A lone tryptophan sits on a strand of the target, a PilZ domain-containing protein from Hoeflea. It shares the binding site with two prolines, a histidine and a loop carrying an aspartate and a tyrosine. Here a series of nanobody variants is ranked against that surface. Every structure and outcome is computed, and none is measured at the bench.

Target: MQPKKHALTQLGENRSPNRVYARRDTNCPVIVHVRKRNAEERIAVPSWMVNICEDGCLITSDYLPYKVEDVYIIIPGFGSKVHGLVKNQGKFTLNIKFSTLLPADIVDKVARIKTIAKT

Starting nanobody: EVQLVESGGGLVQPGGSLTLSCAASGFTSSILVMAWYRQAPGKKRELVAGVLRRGRTRYMDSVKGRFTISRDNAKNSVYLQMNSLRAEDTAVYYCAAWTAVNFDPMKAYWGQGTLVTVSS

Residues are numbered sequentially along each chain, without an antibody numbering scheme. Each design is made from, and compared with, the best so far, called the template. The starting nanobody is the first template.

The binder's Asp104, in CDR3, only grazes the target's Ile74. Does D104R impair binding?

Prediction: No, binding is left intact, and the template stays. Arginine grazes Ile74 too. Although a few contacts shift elsewhere, reversing the charge seems to matter little, probably because neither side chain engages the target closely.

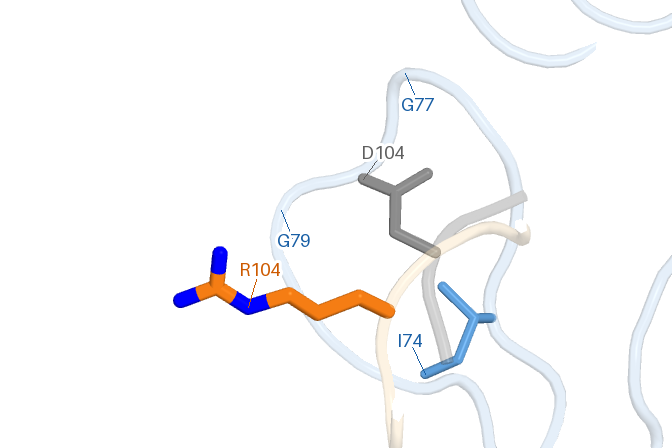
D104R near the target's Ile74, Gly77 and Gly79, with the old side chain gray, the new one orange and target residues blue. Dashes in these pictures mark polar contacts in a single prediction; the description keeps to bonds found in a majority of the models.

In CDR2, the binder's Thr57 brushes the target's Trp48. After T57L, does the nanobody bind more or less avidly?

Prediction: Apparently neither, so the template is unchanged. Leucine makes no more of Trp48 than threonine does. A greasier side chain presumably gains little unless it can settle against the ring.

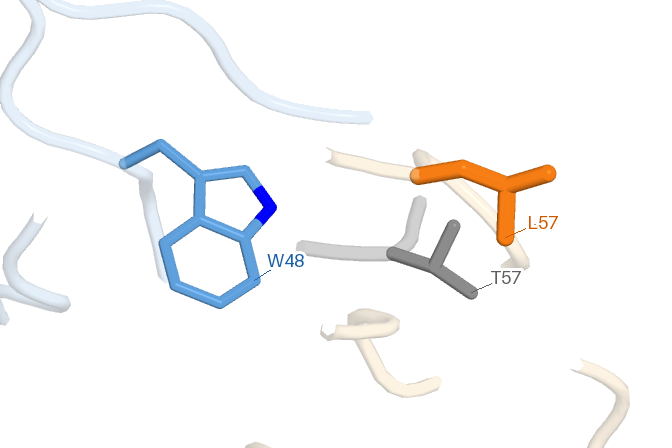
T57L beside the target's Trp48.

The binder's Val33, in CDR1, just reaches the target's Pro29 and Pro46. Does V33I make a better or a worse binder?

Prediction: A better binder, and this design becomes the template. Ile33 rests against both target prolines and Trp48. Contacts also shift elsewhere, with the binder's Leu47 now meeting that tryptophan. Isoleucine keeps valine's branch near the backbone and adds one carbon, which likely fills a gap among these rings.

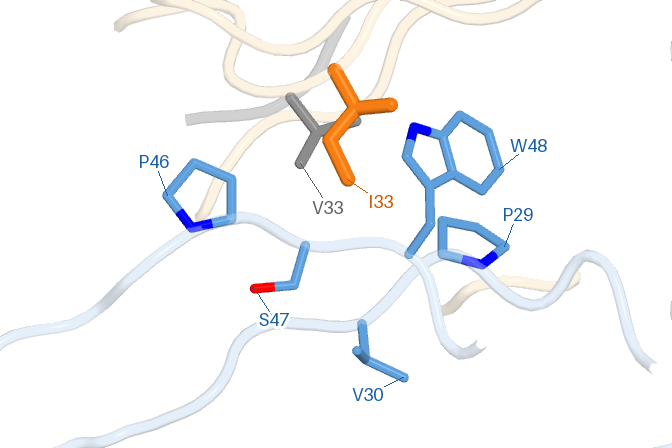
V33I among the target's Pro29, Pro46 and Trp48.

I33T puts threonine in place of the binder isoleucine lying against the target's Pro29, Pro46 and Trp48. Would you keep this design or drop it?

Prediction: Drop it; binding suffers. Thr33 holds on to Trp48 but loses both prolines. It is shorter and carries a hydroxyl, which probably makes it a poor match for this nonpolar patch.

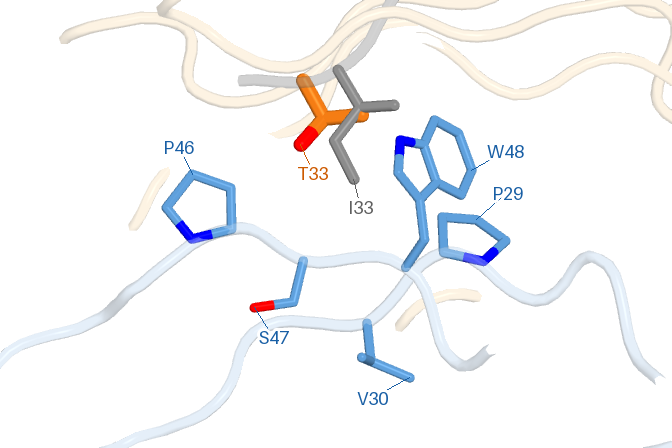
I33T with the target's Pro29, Pro46 and Trp48.

The binder's Leu52, in CDR2, nestles against the target's Pro46, Ser47, Trp48, Ser61 and Asp62. Does L52T impair binding?

Prediction: Yes, binding is impaired, and leucine stays. Thr52 hydrogen-bonds to Asp62 and still meets Pro46, but lets go of the others. The binder's Arg53 and Gly55 also lose backbone hydrogen bonds to that aspartate. The new polar contact apparently cannot repay these losses.

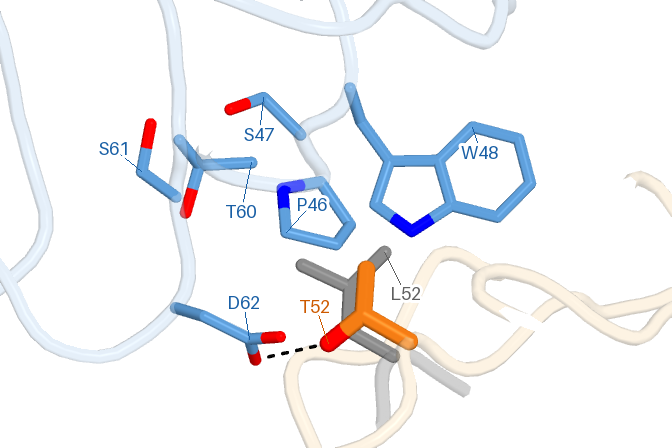
L52T near the target's Pro46, Trp48, Ser61 and Asp62.

The same binder leucine spans the target's Trp48 strand and Asp62 loop, while the binder's Ala108, in CDR3, skims the target's Thr119. After L52I+A108S, is binding more or less avid?

Prediction: Far less avid, it seems, and neither change is kept. Ile52 retains most of leucine's partners but loses the target's Ser47, and Ser108 has no lasting contact. Branching closer to the backbone may fit badly at position 52, but the contacts hardly explain so large a drop, and neither change is tested alone.

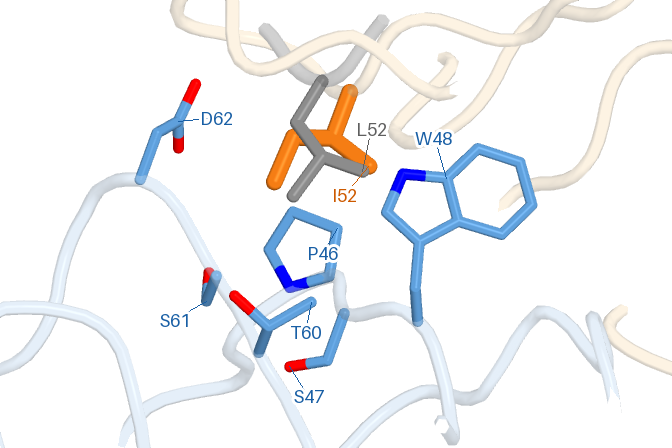
L52I beside the target's Pro46, Ser47, Trp48 and Asp62.

L52M+M106L replaces the binder's Leu52, with its hold on that strand and loop, and its CDR3 residue Met106, which leans on the target's Ile113. Is the result a better or a worse binder?

Prediction: A worse binder, so the template stands. Leu106 still meets Ile113, but the target's Pro46 loses contact with binder positions 52 and 33. Flexible methionine may fill leucine's space less neatly, though either change could be responsible.

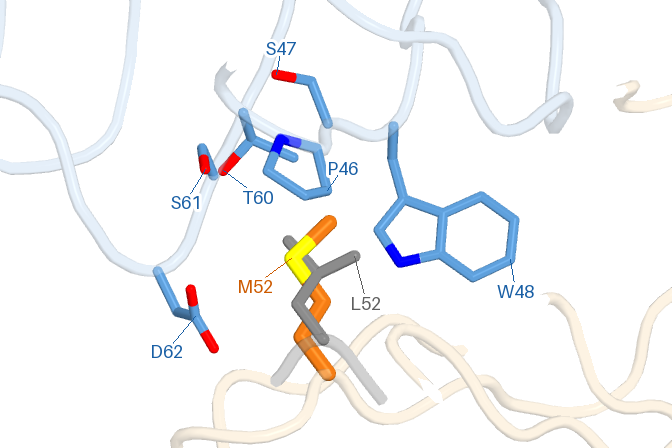
L52M with the target's Pro46, Trp48, Ser61 and Asp62.

The binder's Gly50, in CDR2, lies just within reach of the target's Trp48, and its Ala108 skims the target's Thr119. Would you keep G50W+A108Q or drop it?

Prediction: Drop it; binding suffers badly. No reliable placement of the nanobody emerges, so there are no new contacts to read. A bulky ring in place of glycine could collide with the target's tryptophan, but that is conjecture, and the glutamine may contribute.

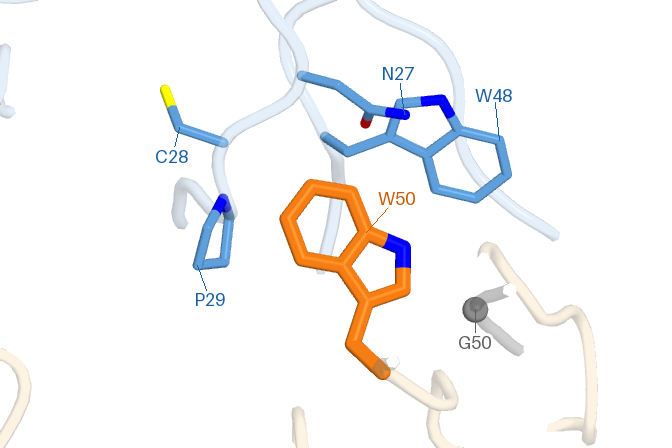
G50W near the target's Asn27, Pro29 and Trp48.

Back in CDR1, the binder's Ile33 touches the target's Pro29, Pro46 and Trp48. Does I33L impair binding?

Prediction: Yes, binding is weaker, and isoleucine remains. Leu33 keeps Pro29 and Trp48 but misses Pro46, and the binder's Leu47 comes away from the target's Asn27 and Trp48. Since leucine and isoleucine are isomers, the patch appears to select for shape as well as greasiness.

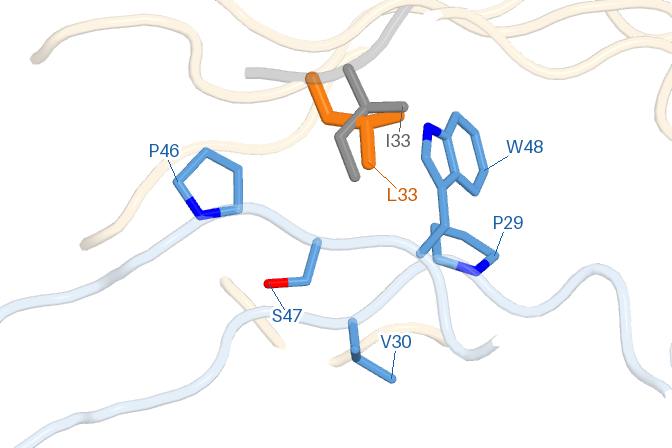
I33L among the target's Pro29, Pro46 and Trp48.

The binder's Arg54, in CDR2, lies along the target's Asp62 and Tyr63, with a backbone hydrogen bond to the aspartate. After R54T, does the nanobody bind more or less avidly?

Prediction: Less avidly, it seems, so arginine stays. Thr54 still touches both residues and hydrogen-bonds to Asp62, but the binder's Leu52 and Arg53 lose their contacts with that aspartate. A long, positive side chain may suit this acidic spot better than a short, neutral one.

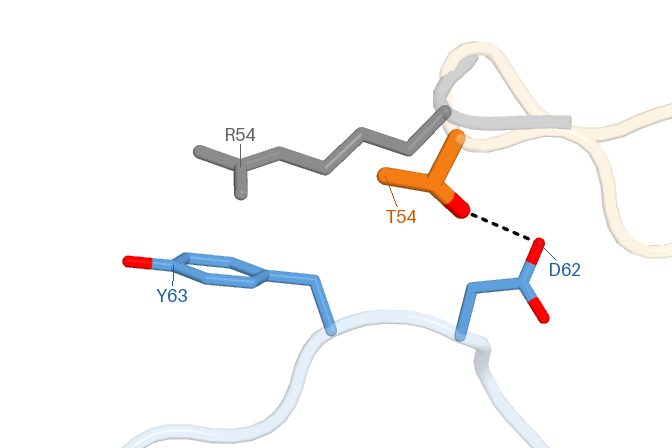
R54T beside the target's Asp62 and Tyr63.

In CDR3, the binder's Lys107 rests on Thr119, the target's last residue. Does K107Y turn the template into a better or a worse binder?

Prediction: Neither; it stays comparable, and the change is not carried forward. Tyr107 settles against the target's Ile116 instead, while other contacts come and go. Trading one partner on the target's tail for another looks like an even exchange.

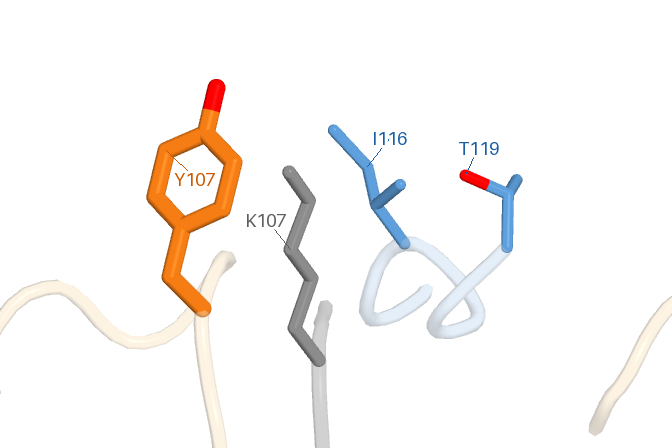
K107Y near the target's Ile116 and Thr119.

The binder's Ile33 occupies the proline and tryptophan patch. Its Arg58, in CDR2, hydrogen-bonds to the target's Asn27 and Thr26 backbone and lies against Trp48 and Val50. Would you keep I33E+R58H or drop it?

Prediction: Drop it; binding suffers severely. The modelled complex is too uncertain to show contacts. Burying a charged glutamate among nonpolar rings would be costly, and histidine lacks arginine's reach, so either change or both could be to blame.

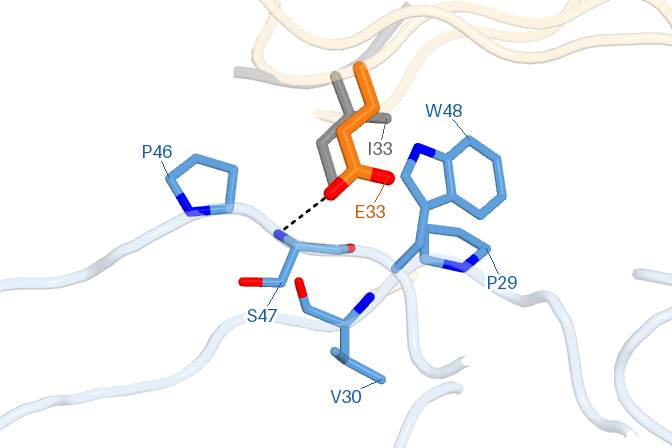
I33E with the target's Pro29, Pro46 and Trp48.

K107A trims the binder lysine that touches the target's Thr119 down to a methyl group. Does it impair binding?

Prediction: No, binding is left intact, and the template carries on as it is. Ala107 makes no consistent contact with the target, and nothing else shifts. Together with the tyrosine design, this suggests that the side chain here contributes little.

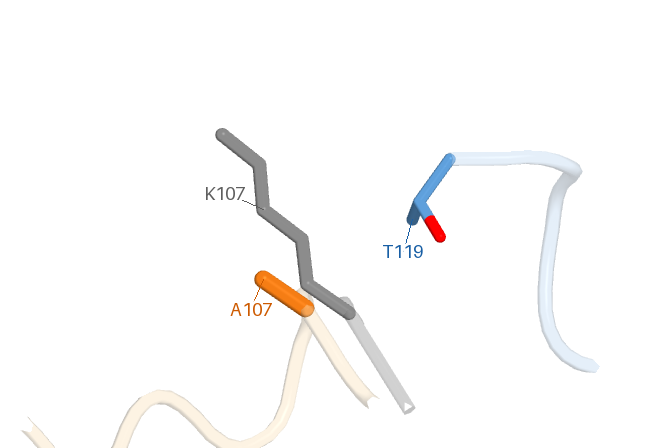
K107A beside the target's Thr119.

In the current template's CDR3, Asp104 has no stable partner, while Pro105 sits against the target's Cys28, Pro29 and Pro76. After D104V+P105G, is binding more or less avid?

Prediction: More avid, it seems, and this design becomes the template. The nanobody shifts on the target. Val104 now meets the target's His33, Tyr72 and Lys81, and Gly105 forms a backbone hydrogen bond to that histidine. The binder's Met106 reaches the target's Val30 and Ile31, though some CDR2 and framework contacts are lost.

Glycine plausibly frees the loop and supplies the backbone NH that proline lacks, while valine offers a nonpolar surface to the aromatic rings. The changes arrive together, so the credit belongs to the pair.

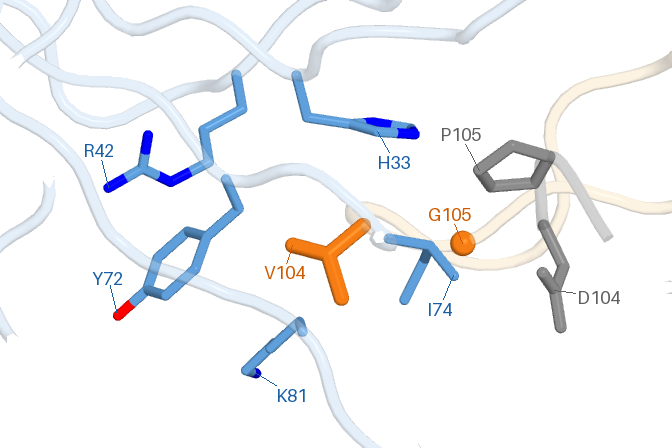
D104V+P105G, with the old binder laid onto the new pose, near the target's His33, Tyr72 and Lys81.

Next door, the binder's Phe103 makes a backbone hydrogen bond to the target's His33. Does F103P give a better or a worse binder?

Prediction: A better binder, which takes over as the template. Pro103 keeps the same bond and no other contacts change, so they do not explain the gain. Proline can still accept a hydrogen bond through its carbonyl, and its ring may steady the loop in its bound shape.

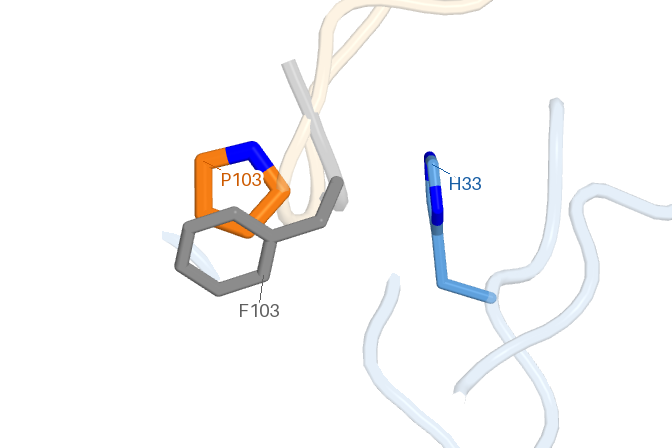
F103P beside the target's His33.

The binder's Gly55, in CDR2, hydrogen-bonds through its backbone to the target's Asp62. Would you keep G55S or drop it?

Prediction: Either way; binding hardly shifts, and the template retains glycine. Ser55 makes the same bond. Because the interaction runs through the main chain, a small side chain can probably come along at little cost.

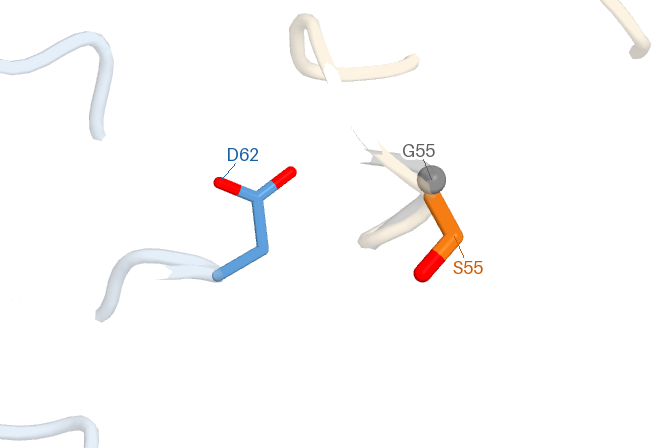
G55S next to the target's Asp62.

Another binder glycine, Gly105 in CDR3, has a backbone hydrogen bond to the target's His33. Does G105T impair binding?

Prediction: Yes, binding is greatly impaired, and glycine stays. Thr105 loses the bond and merely brushes the target's Ile74, while the binder's Val104 parts from the target's His33 and Tyr72. The loop likely needs glycine's small size or backbone freedom to lie this close, and neither threonine nor the earlier proline offers those.

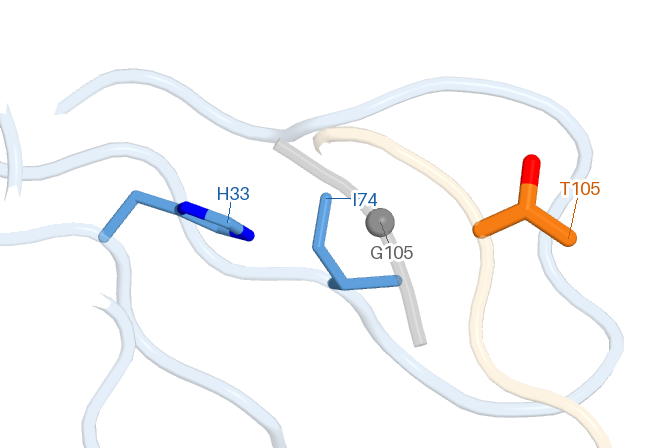
G105T near the target's His33 and Ile74.

The binder's Arg54 still lies against the target's Asp62 and Tyr63, its backbone bonded to the aspartate. After R54K, does the nanobody bind more or less avidly?

Prediction: Apparently neither; binding looks unchanged, and arginine is retained. Lys54 reproduces those contacts. Set beside the threonine design, this suggests that length, positive charge or both matter more than arginine's particular tip.

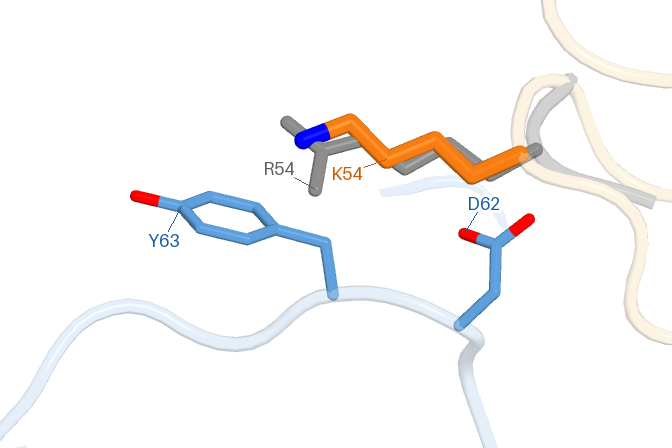
R54K with the target's Asp62 and Tyr63.

The best design of the series carries V33I+F103P+D104V+P105G. It is predicted to bind far better than the starting nanobody, and its interface is modelled with confidence.

Best design: EVQLVESGGGLVQPGGSLTLSCAASGFTSSILIMAWYRQAPGKKRELVAGVLRRGRTRYMDSVKGRFTISRDNAKNSVYLQMNSLRAEDTAVYYCAAWTAVNPVGMKAYWGQGTLVTVSS

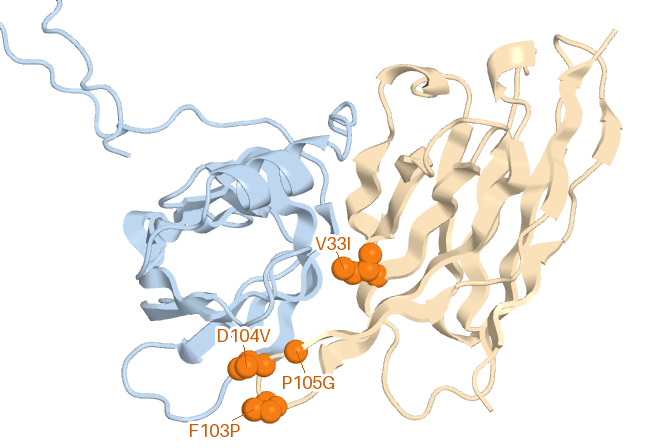
The whole final complex, with the target pale blue, the binder pale orange and side chains that differ from the start as orange spheres.

Against this target, the predictions favor a closely fitted nonpolar center. Isoleucine at binder position 33 reaches the target's Pro29 and Pro46, where valine, threonine and leucine all fare worse. Leucine at binder position 52 bridges the target's Trp48 strand and Asp62 loop. Every design replacing it ranks lower, although only threonine is tested alone.

Around that center, they favor a long, positive residue at binder position 54 and a CDR2 backbone that hydrogen-bonds to the target's Asp62, with glycine or serine at binder position 55. The binder's Arg56 and Arg58 lie against the target's Trp48 and add hydrogen bonds, though their individual worth is untested. In CDR3, the favored run is Pro103, Val104 and Gly105, which presents backbone and a small nonpolar side chain to the target's His33.

The changes tried at binder positions 57 and 107 make little predicted difference. What the predictions warn against is a polar side chain at binder positions 33 or 52, threonine at 54 or 105 and, more tentatively, bulk at 50, next to the target's tryptophan.